The target is UPF0102 protein DEO39_01935 from a Clostridiales bacterium.

Target sequence: MTRNQDIGKHSEEYVAQYLERRGARILARNYSVHNVGEIDIICVYKEKILVIEVKSRDFRTRYGTPEESVTKSKQQKIMRTMLDYCRENDIRLECVSYYVAGVIHDEAGRILNVQFTSFI

Starting minibinder: MKVSEAIEILKEFIENERTSPFGDPEVLAQAEELLRLLKSGRREEANEILDEMGPSMAEFKESLLD

Co-folded model of the target and the binder:
Amino acid sequence: MTRNQDIGKHSEEYVAQYLERRGARILARNYSVHNVGEIDIICVYKEKILVIEVKSRDFRTRYGTPEESVTKSKQQKIMRTMLDYCRENDIRLECVSYYVAGVIHDEAGRILNVQFTSFI
Amino acid sequence: MKVSEAIEILKEFIENERTSPFGDPEVLAQAEELLRLLKSGRREEANEILDEMGPSMAEFKESLLD
């Protein structure tokens, strides 16, 4: 397993556990709609539905321009994918909030921090 | 990692927890105490706080040991 693949899997697991410890309930992970897109985490937190996109960063590079925003193309794919999820689960789209979880790790892939930034 | 790097990362953790929609006041209080102890060189007391914070800080503790 490459360093990036291992870090990405570890980052997503960390974010899920972070949210669960704070009272979130995970509804889906890696929810995918063929030819539309994929969502890393869907959860419920204090009666709000959250869509979380996970991005990993090395702590040594965090001093530059801060967070990578989700591109407009990726935002559209996430939104279209979530629309499908909402239809299948009778969720009103107005109840959905979108976040990027920026996960900071060390050289060994150990996770040190996470930052949540809203998008859309 | 070096203690100075750990202090900077912990400052960012504290700010993130303070401003996060998912922030936890107890975690924030523990992190602020941890920062104070690290800045004072009180490493053993800092390790006790890390143990009390549980799995969420376990990897941070491992990074400090390197």

Binding was never measured, and every structure and effect described here comes from computational prediction.

The first mutant, E8Y, is predicted to bind more weakly than the starting design. Glu8, in the binder's first helix, only grazes the target's Tyr63, and the tyrosine does no more than graze the target's Phe59. The ring thus gains little, while the salt bridge from binder Glu12 to target Arg62 disappears, along with contacts to the target's Tyr18 and Tyr99. The starting design remains the incumbent.

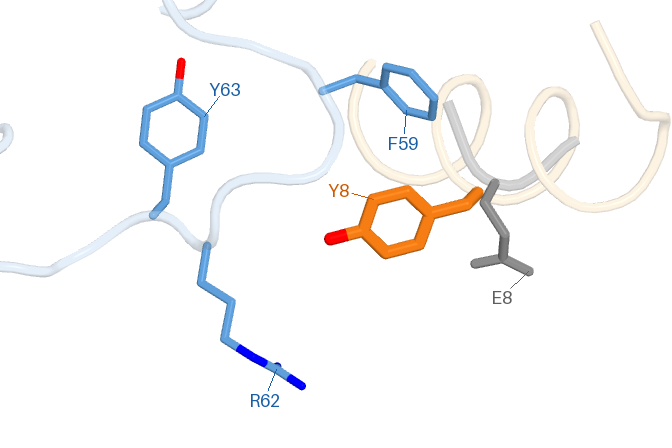
E8Y near target Phe59, Arg62 and Tyr63, with the old side chain in gray, the new one in orange and target residues in blue. In every panel, a dashed line is a polar contact in that particular model; the text follows the consensus of the predictions, so the two can differ.

With E12K+V27P+S56Y, predicted binding is much weaker, and the complex cannot be modelled reliably. Lysine puts a positive charge where binder Glu12 paired with target Arg62, proline may distort the second helix, and tyrosine adds bulk to a loop near the target's Tyr14 and Arg21. Any of these could be responsible.

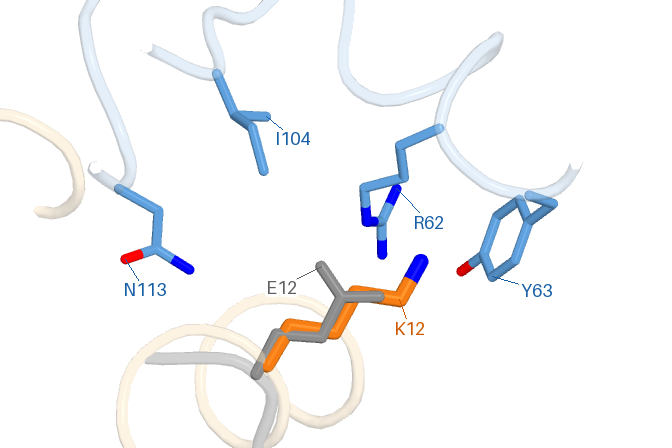
E12K overlaid on the earlier pose, with target Arg62, Tyr63, Ile104 and Asn113.

E17P underperforms badly in silico, leaving the binder's placement uncertain. Glu17, in the first helix, hydrogen-bonds to the target's Tyr18 and forms a salt bridge with its Arg22. Proline can do neither and lacks the amide hydrogen a helix relies on, so both chemistry and backbone probably suffer.

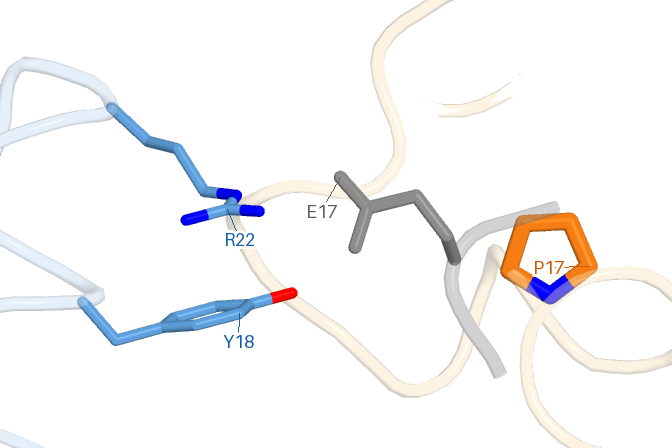
E17P overlaid on the earlier pose, with target Tyr18 and Arg22.

For I9E+F60I+E62D, the predicted effect is strongly negative, and no dependable binding mode emerges. Binder Ile9 rests against the target's Phe59 and Leu112, a greasy spot likely to disfavor a carboxylate. In the fourth helix, the other mutations shrink Phe60, near that same leucine, and Glu62, which touches target Arg110. Their shares of the loss cannot be separated.

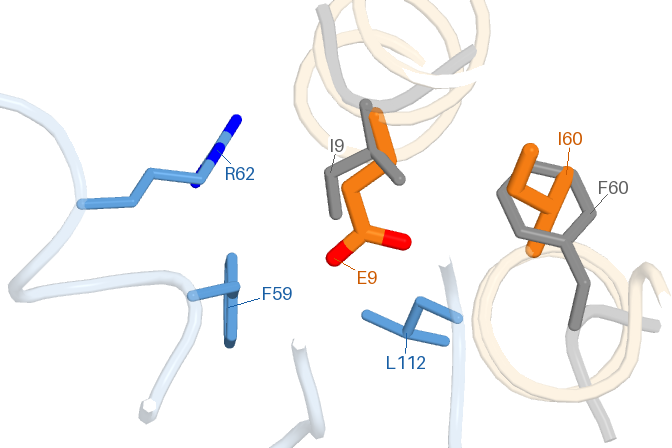
I9E and F60I overlaid on the earlier pose, with target Phe59, Arg62 and Leu112.

F22D is predicted to impair binding severely. From the loop after the first helix, binder Phe22 nestles among the target's Leu19, Tyr45, Leu50, Tyr99 and Phe116, while hydrogen-bonding to Arg22 through the backbone. The mutant has no trustworthy docked structure, plausibly because aspartate would leave this hydrophobic pocket underfilled and bury a charge in it.

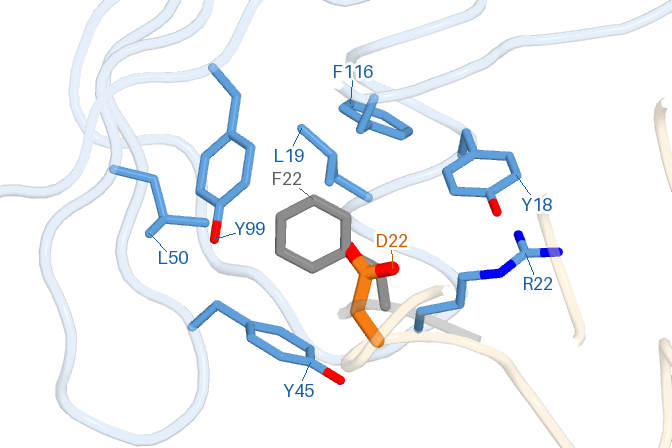
F22D overlaid on the earlier pose, with target Leu19, Arg22, Tyr45, Leu50, Tyr99 and Phe116.

The E12L mutant underperforms the incumbent in silico. It gives up the salt bridge to target Arg62, and the leucine merely brushes the target's Ile104, Asn113 and Gln115. Some contacts elsewhere go too, including that of binder Met1 with target Leu112. Charge appears more useful here than hydrophobic surface.

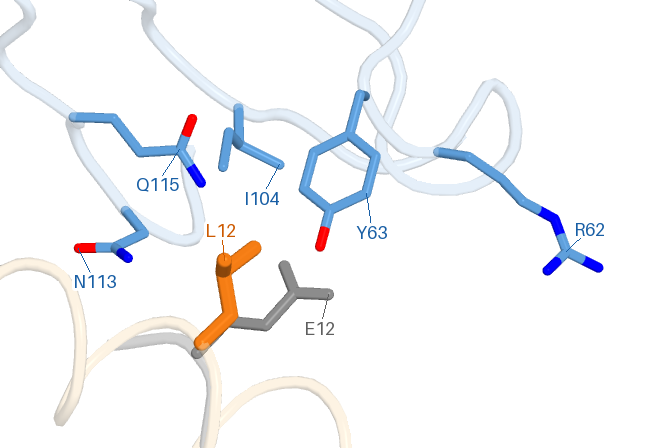
E12L with target Arg62, Ile104, Asn113 and Gln115.

Predicted binding is weaker with P55D, whose position on the target is poorly defined. Binder Pro55 lies in the loop before the fourth helix, just within reach of target Arg21. An acid might seem a natural partner for that arginine, and the contacts do not explain the loss.

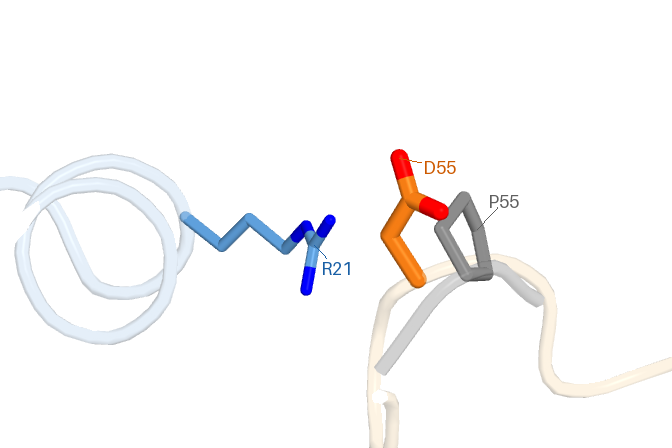
P55D overlaid on the earlier pose, with target Arg21.

I9V leaves predicted binding about the same. Valine keeps the contact with target Leu112 but no longer reaches Phe59, while binder Pro21 picks up the target's Phe116. A smaller hydrophobic side chain seems tolerable here, but with no clear gain the incumbent keeps isoleucine.

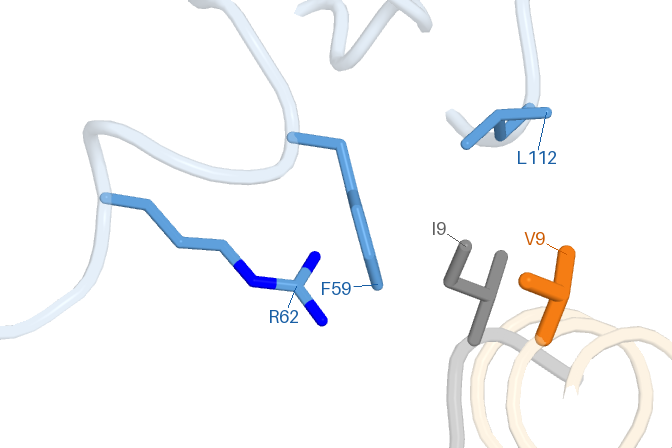
I9V with target Phe59, Arg62 and Leu112.

S56D is predicted to bind far more tightly. Where binder Ser56 only skimmed the target's Tyr14 and Arg21, aspartate forms salt bridges with Arg21 and Arg22, leans against Tyr18 and makes a backbone hydrogen bond with Tyr14. Binder Asn16 also gains a hydrogen bond to the backbone of target Phe116. The likely reason is a carboxylate well placed for neighboring arginines on the target's helix; the same residue one position earlier did not help. This mutant becomes the incumbent.

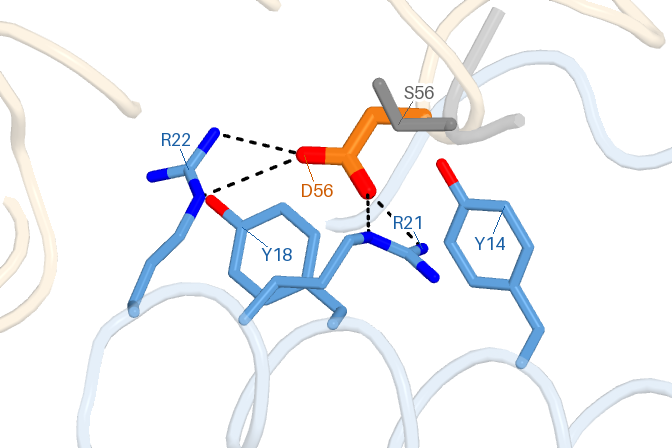
S56D with target Tyr14, Tyr18, Arg21 and Arg22.

E5L+E62D+D66K is predicted to bind far more weakly. In the incumbent, binder Glu5 touches target Phe59 and pairs with Arg60, and the terminal Asp66 pairs with target Arg110. Neither leucine nor lysine holds a lasting contact, while position 62 stays marginal to Arg110. Stripping acids from beside arginines is a plausible cause, though no single mutation can be blamed.

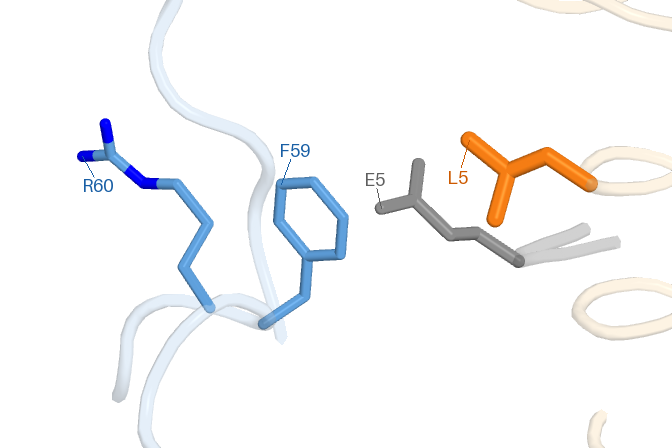
E5L with target Phe59 and Arg60.

F22M makes little difference in silico. Methionine reaches the same target residues, Leu19, Tyr45, Leu50 and Phe116, and keeps the backbone hydrogen bond with Arg22, although binder Asp56 loses its salt bridge to that arginine. Taken with F22D, this suggests that the pocket needs hydrophobic bulk but not necessarily a ring. Phenylalanine stays.

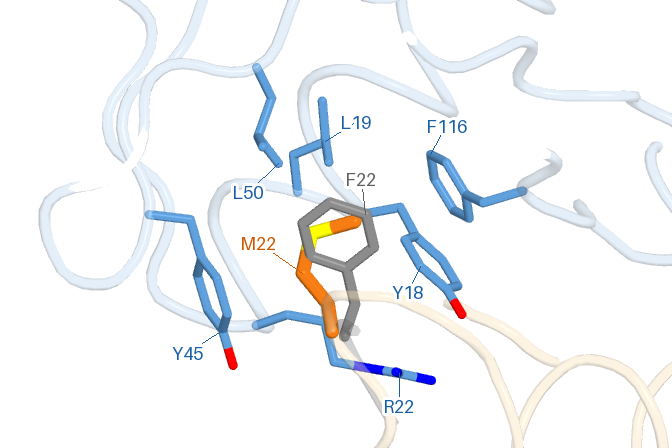
F22M with target Leu19, Arg22, Tyr45, Leu50 and Phe116.

P55A outperforms the incumbent in silico and replaces it. Alanine sits against target Arg21, as proline now did, so the differences lie elsewhere: binder Met1 gains target Phe59 and binder Glu59 gains target Tyr14, while Asp56 slips off target Tyr18. A small neutral residue may let the loop settle differently, but the local contact offers no explanation.

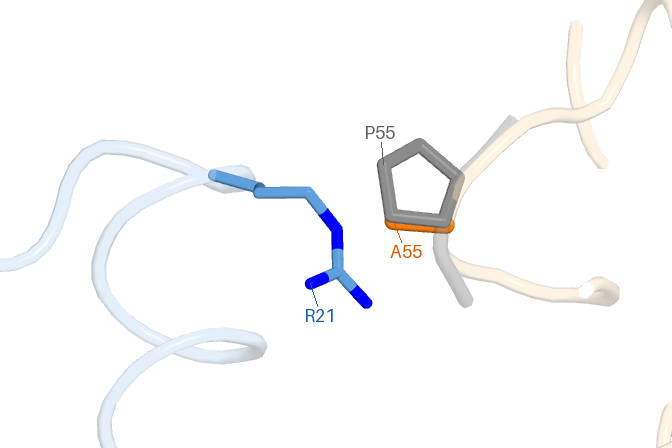
P55A with target Arg21.

With N16E, the predicted effect is sharply negative, and the binder has no well-supported placement. Asn16, in the first helix, lies against the target's Gln115 and hydrogen-bonds to the backbone of Val114 and Phe116 along a strand. Glutamate is longer and cannot donate a side-chain hydrogen bond, which may spoil that fit in this incumbent.

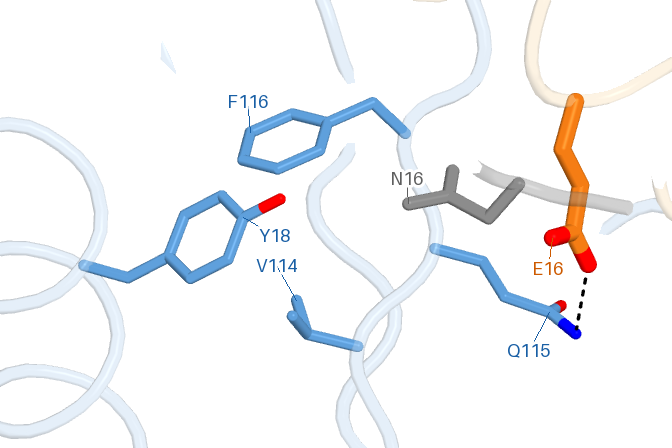
N16E overlaid on the earlier pose is not assumed here; the close-up shows the mutation with target Tyr18, Val114, Gln115 and Phe116.

L10A+A46V+A55P has essentially no effect on predicted binding, and the incumbent stands. Binder positions 10 and 46, in the first and third helices, make no persistent contact with the target before or after. The restored proline still touches target Arg21, while binder Asp56 regains target Tyr18 and Met1 loses target Phe59. Either alanine's advantage at 55 depends on context, or the other mutations offset its removal.

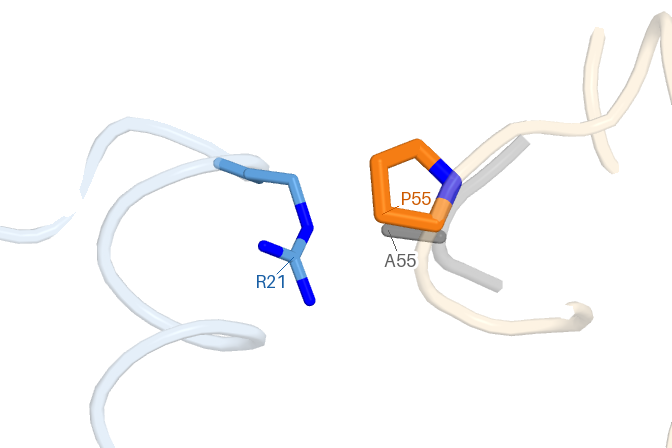
A55P with target Arg21.

Predicted binding is about level for V27L, which is not carried forward. Both valine and leucine, in the binder's second helix, stay at the fringe of target Arg22, so the extra carbon apparently finds nothing to fill.

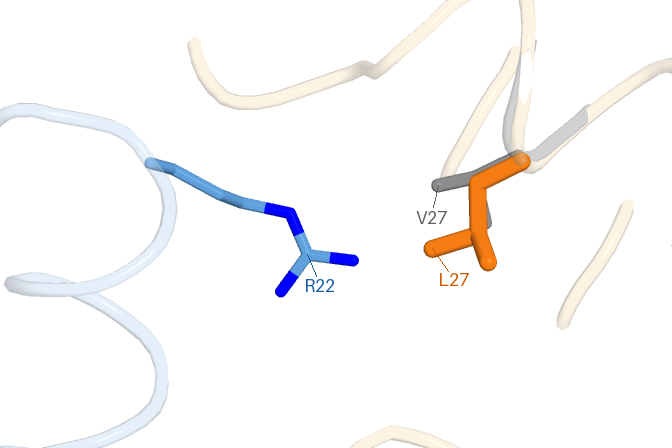
V27L with target Arg22.

S63E is predicted to impair binding greatly. Ser63, in the binder's fourth helix, hydrogen-bonds to target Asp106 and touches Arg110. Glutamate gains a salt bridge with the arginine but forfeits the hydrogen bond, and presumably brings an unwelcome negative charge toward Asp106. The first helix also loses hydrogen bonds to the target's Gln115 and Phe116. A new salt bridge need not pay for what it displaces.

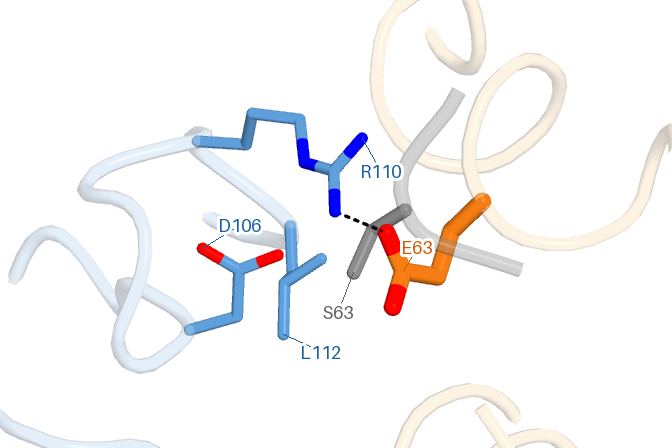
S63E with target Asp106, Arg110 and Leu112.

N16E+P21I+K39Q is predicted to improve binding and becomes the incumbent. Binder Glu16 keeps the contact with target Gln115 and the hydrogen bond to the Phe116 backbone, but not the one to Val114. Ile21, like the loop proline it replaces, touches target Tyr99 and makes a backbone hydrogen bond with Tyr45. Position 39, in the second helix, stays clear of the target. Since N16E alone was so damaging in silico, one or both companions seem to compensate, perhaps by letting the loop adjust, though the contacts do not show how.

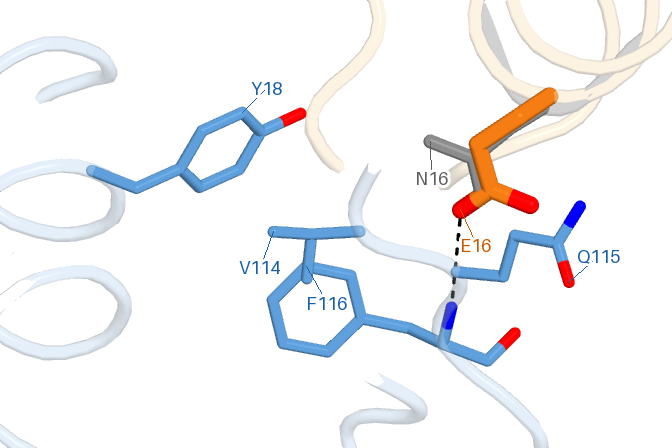
N16E in the combined mutant, with target Tyr18, Val114, Gln115 and Phe116.

That mutant is the best overall. It carries N16E+P21I+K39Q+P55A+S56D, has a confidently modelled interface and is predicted to bind far more tightly than the starting design.

Final minibinder: MKVSEAIEILKEFIEEERTSIFGDPEVLAQAEELLRLLQSGRREEANEILDEMGADMAEFKESLLD

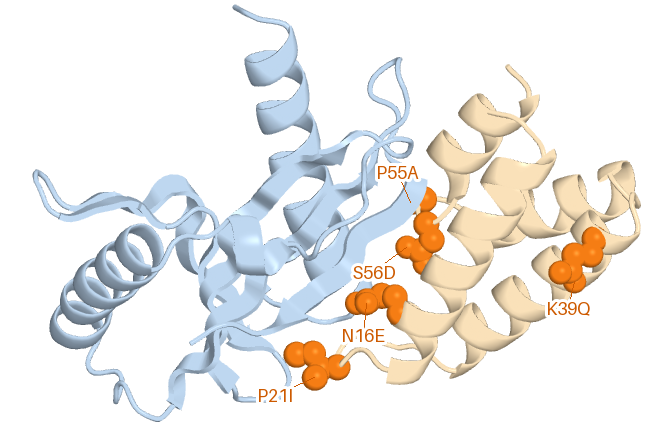
The final complex, with the target in pale blue, the binder in pale orange and side chains that differ from the start as orange spheres.

Against this target, the predictions favor a hydrophobic anchor backed by carefully placed acids. Binder position 22 needs a large nonpolar side chain, phenylalanine or methionine, for the pocket lined by the target's Leu19, Tyr45, Leu50 and Phe116. Position 9 suits isoleucine or valine against target Leu112. The clearest predicted gain comes from Asp56, facing the target's Arg21 and Arg22, and Glu12 and Glu17 are worth keeping for target Arg62 and Arg22. With less direct evidence, so are Glu5 and Asp66, for target Arg60 and Arg110, and the untested Glu59, which hydrogen-bonds to target His10 and Ile111.

The predictions do not favor acids everywhere. Position 63 does better with serine beside target Asp106, position 55 with alanine or proline, and position 16 with asparagine unless glutamate arrives with its companion mutations. They argue against a charge in the hydrophobic pocket, proline at 17 and the loss of established pairings with the target's arginines, and they show no benefit from added bulk at peripheral positions such as 8 and 27.